# Mutating a minibinder against a CubicO group peptidase

The target is a CubicO group peptidase (beta-lactamase class C family) from Hyphomicrobiales.

Target sequence: MTDLLDGQVSLSLGGDAFTLAPTLGAAMALCRAHQSFGALIDKLEAYDLPAAIDVTRAGIGLPAPGDLDARVYAAGVMNIAPDLIRFVILLANGGRSPKAEAEDKPGSRPFDA

Starting binder: DDEEAEILVEQMRFLAEAMDDDFLRWLVAFFVDLVREVRRSNSRRARRRYRRWRRIMRRIFRLYARRYRRRRR

Predicted complex (target, then binder):
Amino acid sequence: MTDLLDGQVSLSLGGDAFTLAPTLGAAMALCRAHQSFGALIDKLEAYDLPAAIDVTRAGIGLPAPGDLDARVYAAGVMNIAPDLIRFVILLANGGRSPKAEAEDKPGSRPFDA
Amino acid sequence: DDEEAEILVEQMRFLAEAMDDDFLRWLVAFFVDLVREVRRSNSRRARRRYRRWRRIMRRIFRLYARRYRRRRR
């Protein structure tokens, strides 16, 4: 219900759907720019627009729309921050989705590694 | 005292059910296991990991709670 595909996050920006893929490249780019996933989550919780744009761009991974910055701003950081934090947590968990584990054993530990 | 952890678990469980969100359900289970690990081992590493995730869980709760309230009329 919340995700279309295992290990991906769907993000709506102004009615257009984008898929955030938790790739190693995205993880490296975001940690390089923001020092750690923890620091990045702190920025997203504080509704830091540049951080929100960085996460969105990294998650799309392909050439992003030329107006991505404007789309993220118009969508509202407060509205999309939960989706962005979900994506960062997937990155921190090595790209593994909790969905498959929830279906098999509710309460399993996908972050055990 | 673990009162903070119990309150946060209750809050997150409520929200996971209210939103029917498997990600939140998984987070609750993960955090409960961290609390149990601290009670069992009480190592510096376990306590540090627990404090870090307690902070993260509060942040996630705030954001998802706001989303839940906005989705309701």

Every structure and binding outcome here is a prediction drawn from a modeled interface, and none is a measurement.

## Step 1

The binder gets I to Y at position 56 and Y to F at position 64, both in helix 3. I56 has no lasting target contact, while Y64 rests on target P82 and hydrogen-bonds to its backbone. Predicted affinity falls. The variant cannot be placed reliably, so contacts offer no explanation.

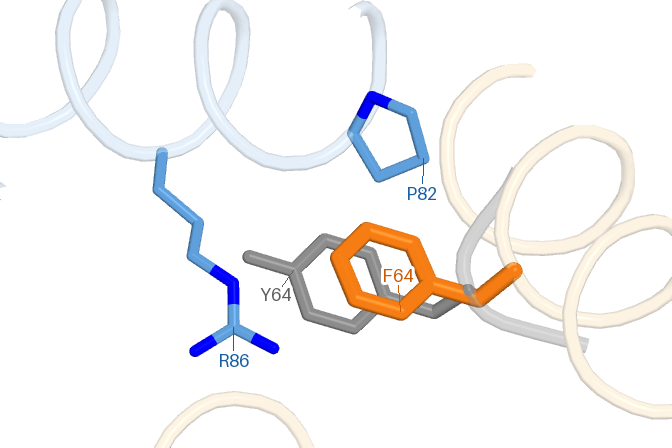
Y to F at position 64 near target P82 and R86, with the old side chain gray, the new one orange and target residues blue. These views use one predicted model apiece and draw its polar contacts as dashes; the description keeps to bonds found in a majority of the models.

## Step 2

Helix 1 takes Q to M at position 11 and M to L at position 12, where neither original residue steadily touches the target. The predicted effect is negative. No dependable binding mode emerges, and the cause is unclear.

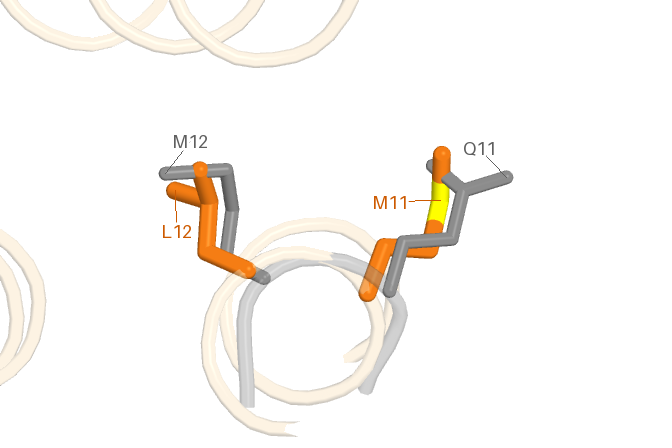
Q to M at position 11 and M to L at position 12, with no target residue close enough to draw.

## Step 3

This step combines W to S at position 26 and A to Q at position 29 in helix 2 with R to Y at position 62 in helix 3. W26 lies against target P98, A29 has no regular partner, and R62 pairs with target E45. Predicted affinity falls, and the placement is uncertain. Losing an aromatic contact or a salt bridge could be responsible.

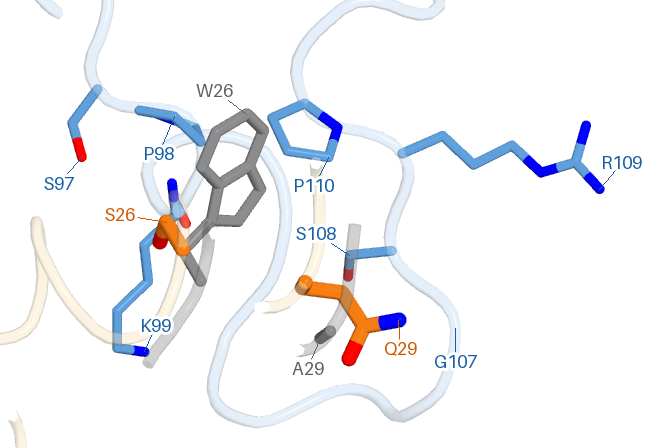
W to S at position 26 and A to Q at position 29, near target S97, P98 and R109.

## Step 4

Helix 2 receives F to L at position 23 and F to Y at position 30. F23 sits against target R86 and I89, while F30 grazes target F111. The predicted effect is negative, with no trustworthy complex to inspect. Leucine may cover that surface less well than a ring.

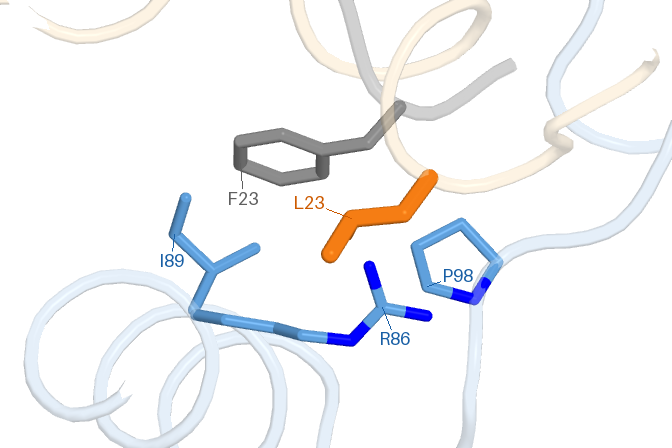
F to L at position 23, beside target R86, I89 and P98.

## Step 5

The mutations are D to Q at position 21 in a loop, D to N at position 33 in helix 2, and R to M at position 49 in helix 3. D21 and D33 form salt bridges with target R86 and R109, respectively; R49 has no stable partner. Predicted affinity falls. The new contacts are unresolved, but neutral amides plausibly attract those arginines less.

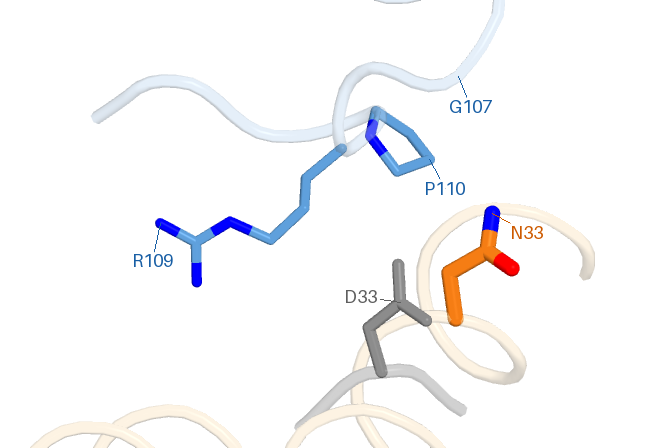
D to N at position 33, near target G107, R109 and P110.

## Step 6

Still on the starting design, the mutations are I to Y at position 56, R to A at position 59 and R to Q at position 73, the C-terminus. Only R59, in helix 3, engages the target, pairing with its D42 and leaning on its E45. Predicted affinity rises sharply, and this variant becomes the incumbent.

The binder shifts, with Y56 settling against target F37, I41 and I89 and A59 still touching target E45. Binder W53, R55 and R62 gain packing with target N93, G38 and E45, respectively, while binder R66 leaves target M78. The ring probably fills a hydrophobic patch that isoleucine misses. Since step 1 also includes Y56, it may need the room that a smaller residue 59 provides.

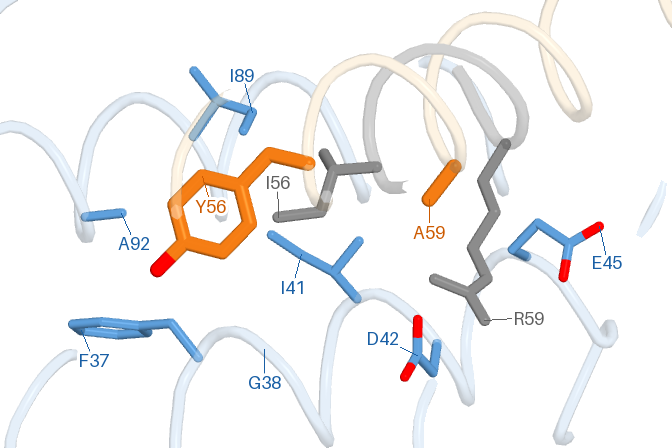
I to Y at position 56 and R to A at position 59, with target F37, I41, D42, E45 and I89.

## Step 7

Next come F to E at position 23, R to M at position 49 and R to Q at position 62. In the incumbent, F23 covers target R86 and I89, R49 pairs with target E101, and R62 touches target E45. The predicted effect is strongly negative. There is no reliable geometry, though a carboxylate seems ill suited to replacing a ring beside target I89.

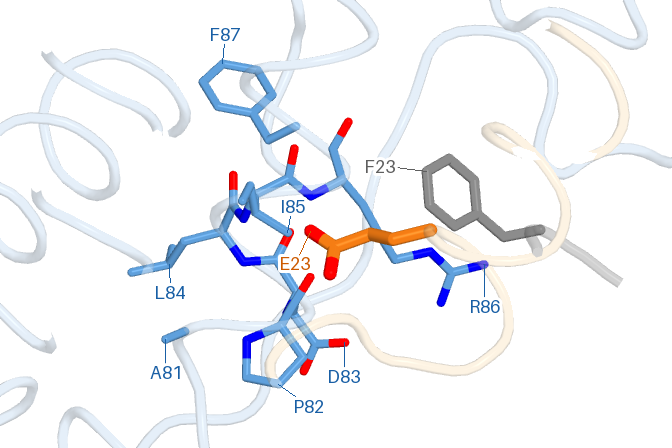
F to E at position 23, overlaid on the earlier design's pose near target P82, I85 and R86.

## Step 8

Y to I at position 56 comes with Y to P at position 64. Y56 occupies the target's F37/I41/I89 patch, and Y64 contacts target P82 and R86. Predicted affinity falls steeply, leaving the binding mode undetermined. The reversion removes the ring, and proline probably distorts helix 3.

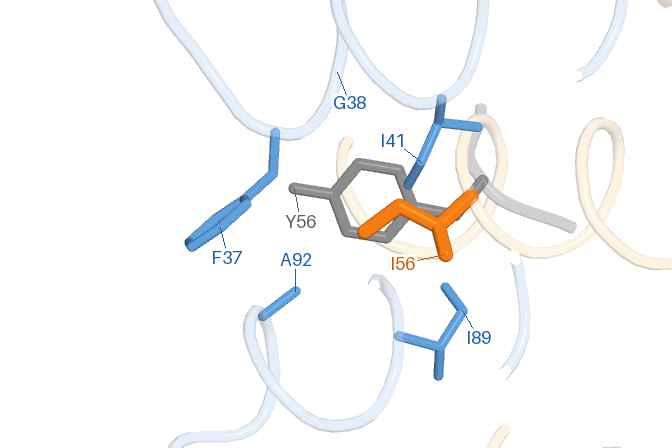
Y to I at position 56, overlaid on the earlier design's pose near target F37, I41 and I89.

## Step 9

F to L at position 23 is paired with R to L at position 70, late in helix 3. F23 meets target R86 and I89; R70 hydrogen-bonds to target N79 and the M78 backbone. The result is a large negative predicted effect, without a dependable structure. Leucine supplies neither a flat ring nor side-chain hydrogen bonds, so either mutation could hurt.

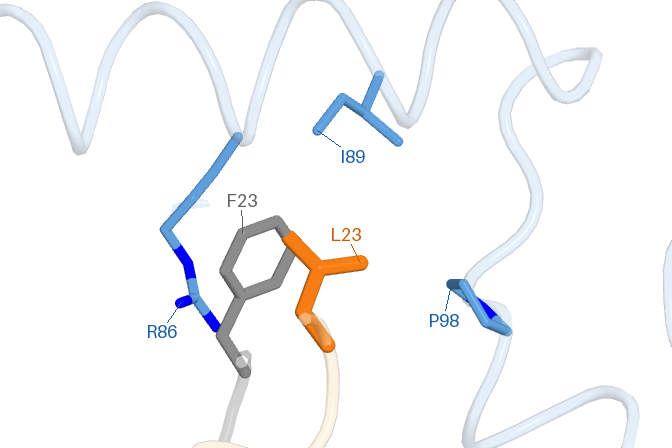
F to L at position 23, with target R86, I89 and P98.

## Step 10

The binder takes F to Q at position 23, W to Y at position 53 and Y to W at position 56. All three original rings touch target I89, and W53, in helix 3, also reaches target N93. Predicted affinity falls sharply.

In a shifted pose, Q23 hydrogen-bonds to target R86 and the Q8 backbone but leaves I89, while Y53 loses target N93. W56 spreads onto target G38 and A92. That broader coverage apparently cannot offset the packing lost elsewhere.

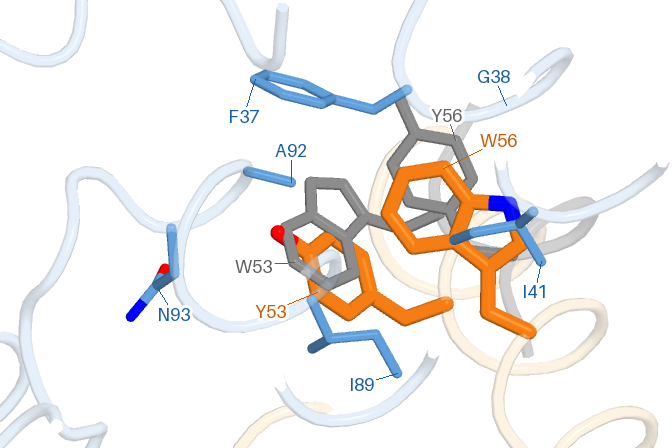
Y to W at position 56 and W to Y at position 53, among target F37, I41, I89 and N93.

## Step 11

Y to T at position 56 accompanies R to A at position 66, also in helix 3. Y56 fills the hydrophobic patch, while R66 forms a salt bridge with target E45 and a hydrogen bond with target Y47. The predicted effect is strongly negative. The binder moves, T56 only skims target I41 and I89, and A66 hardly reaches target Y47. Threonine is probably too short for the patch.

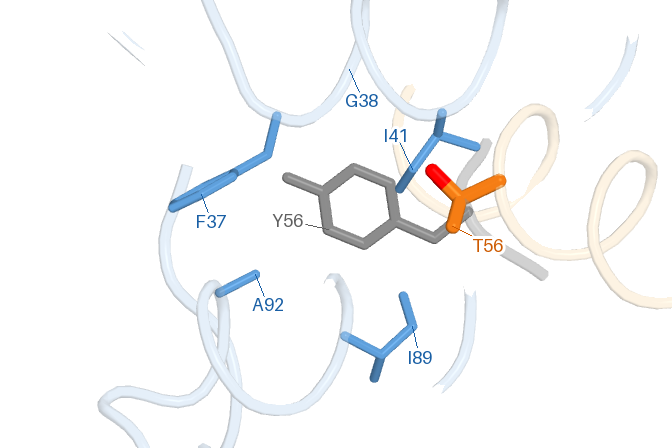
Y to T at position 56, facing target F37, I41 and I89.

## Step 12

Helix 2 gets L to D at position 27, and helix 3 gets L to V at position 63 and R to E at position 67. L27 brushes target P98, L63 nestles among target E45, Y47, A81, P82 and I85, and R67 engages target N79, P82 and D83. Predicted affinity falls a long way.

D27 pairs with target R86, but the pose changes and binder F23 leaves its site. V63 misses target I85, and E67 loses the salt bridge to target D83. Reduced packing and charge repulsion may both contribute.

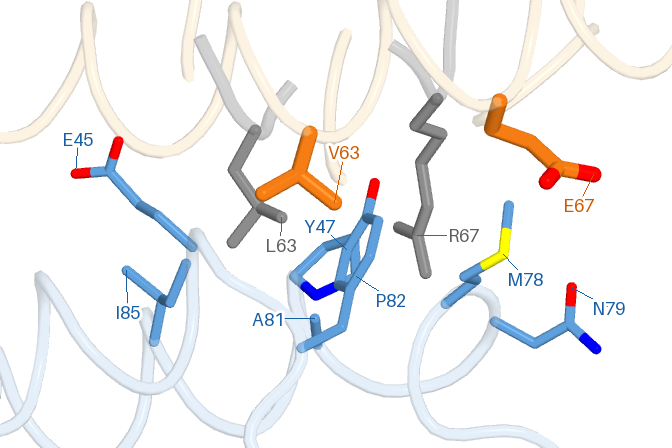
L to V at position 63 and R to E at position 67, near target Y47, N79, P82 and I85.

## Step 13

Here the mutations are Y to L at position 56 and Y to L at position 64, replacing rings on the target's hydrophobic patch and its P82/R86 surface. The predicted effect is negative and large. No clear placement results, but hydrophobicity without aromatic shape may be insufficient at one or both sites.

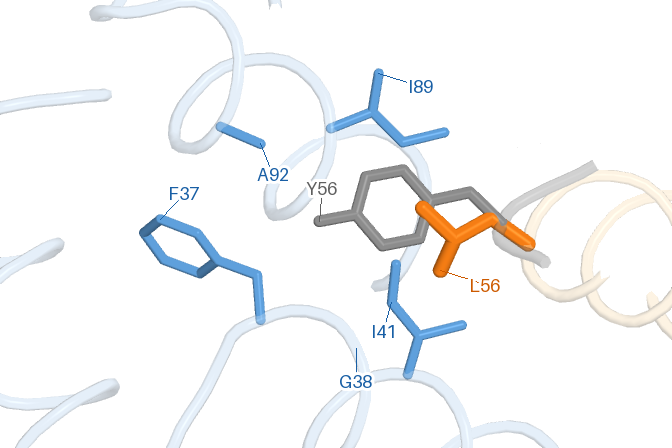
Y to L at position 56, beside target F37, I41 and I89.

## Step 14

M to V at position 57 joins R to A at position 66. M57 has no persistent target contact, and R66 holds target E45 and Y47. Predicted affinity falls steeply.

V57 also lacks a partner, and A66 just grazes target Y47. As the binder shifts, its F23 loses target I89 and its Y64 loses the hydrogen bond to target P82. Beta-branched valine might unsettle helix 3, although its effect is not isolated.

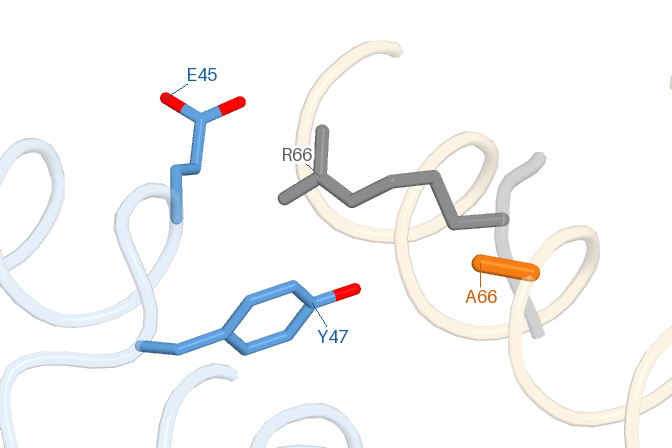
R to A at position 66, next to target E45 and Y47.

## Step 15

This step makes F to M at position 23, L to I at position 27 and R to N at position 55. F23 covers target R86 and I89, L27 skims target P98, and R55, in helix 3, bonds to the target's G38 backbone and D42 carboxylate. A strongly negative predicted effect follows. The geometry is uncertain, but the lost ring and salt bridge are reasonable suspects.

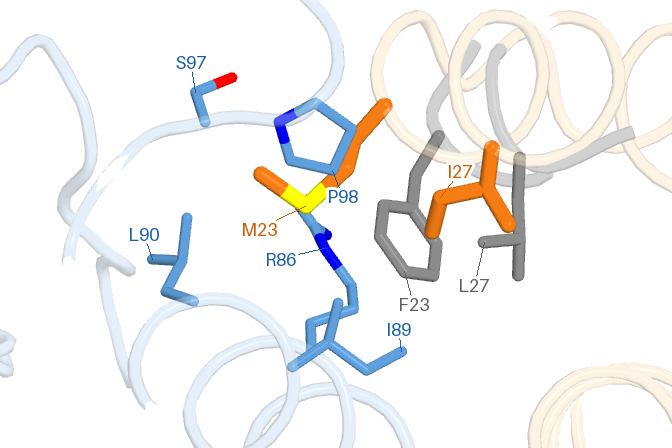
F to M at position 23 and L to I at position 27, near target R86, I89 and P98.

## Step 16

Helix 3 takes Y to L at position 56, R to N at position 62 and R to Y at position 67. The old residues contact the target's hydrophobic patch, E45 and N79/P82/D83, respectively. Predicted affinity falls.

In the altered pose, L56 touches target G38 and I41 but misses F37 and I89. N62 scarcely reaches target E45, and Y67 keeps only target P82. New bonds from binder D21 and Y64 to target R86 seem insufficient compensation.

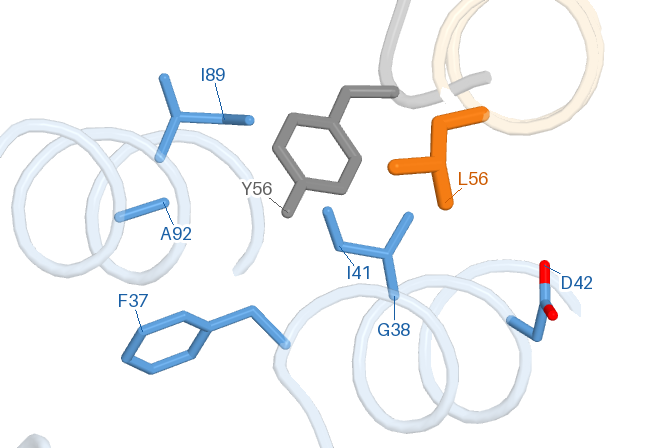
Y to L at position 56, with target F37, G38, I41 and I89.

## Step 17

D to S at position 1 comes with Y to F at position 64. The N-terminal D1 has no steady partner, while Y64 touches target R86 and P82 and hydrogen-bonds to the latter's backbone. The predicted effect is positive, making this the incumbent.

S1 stays unengaged, and F64 retains the packing without the hydrogen bond. Binder W26 gains target N93, while binder L63 loses target I85 and binder R70 loses its bond to target N79. The ring at position 64 seems to matter more than the hydroxyl here, though step 1 suggests that context matters, and S1 may contribute.

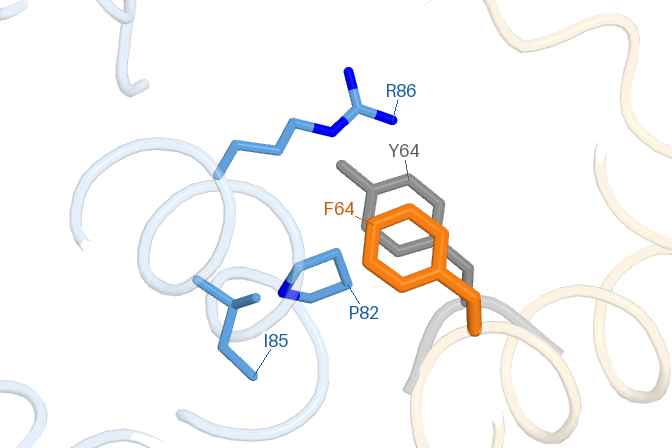
Y to F at position 64, against target P82, I85 and R86.

## Step 18

Helix 3 receives I to A at position 60 and R to A at position 66. I60 lies against target I85 and I89, and R66 bonds to target E45 and Y47. Predicted affinity rises, and both mutations are kept.

The alanines make only glancing contact. However, binder L63 regains target I85, binder R67 pairs with target D83, and binder R70 hydrogen-bonds to the target M78 backbone. Less bulk may let the helix seat better. A66 also appears in steps 11 and 14, so those losses may reflect its companion mutations or the earlier background.

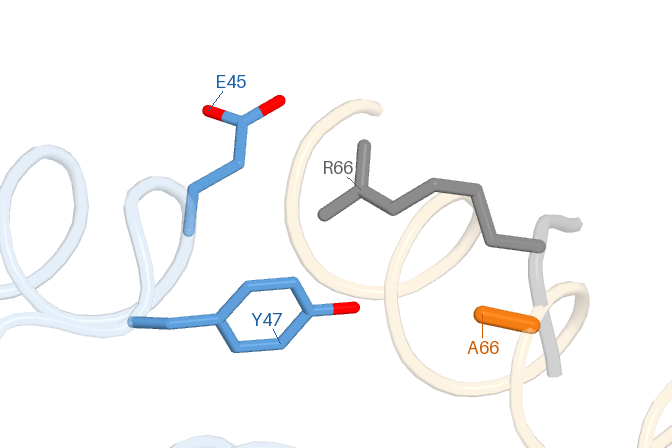
R to A at position 66, beside target E45 and Y47.

## What the target wants from a binder

The best design overall comes from step 18 and carries the mutations of steps 6, 17 and 18. Its predicted affinity is far above the starting design's, and its interface is modeled with confidence.

Final binder: SDEEAEILVEQMRFLAEAMDDDFLRWLVAFFVDLVREVRRSNSRRARRRYRRWRRYMRAAFRLFAARYRRRRQ

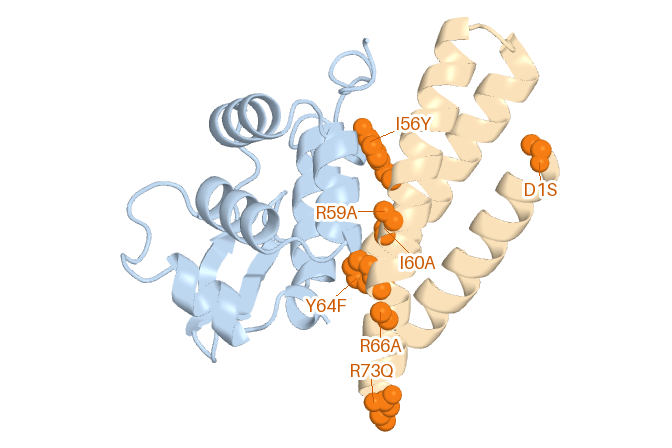
The whole final complex, with the target pale blue, the binder pale orange and side chains that differ from the start as orange spheres.

The predictions favor an interface carried by binder helix 3, with support from helix 2. Aromatic rings supply much of the packing: Y56 on target F37 and I41, F64 on target P82, and F23, W26 and W53 around target I89. Position 63 suits leucine, which is long enough to reach target I85.

Around that core, they favor complementary charges. Binder R55, R62 and R67 meet target D42, E45 and D83, binder D21 meets target R86, and binder R70 donates a hydrogen bond to the target M78 backbone. Alanine suits binder positions 59, 60 and 66 in combination, even at the cost of salt bridges.

The predictions argue against a nonaromatic residue at binder position 23 or 56, proline within helix 3, and an acid facing target D83. Because every step changes several residues, these preferences are inferences about combinations and may not transfer to another background.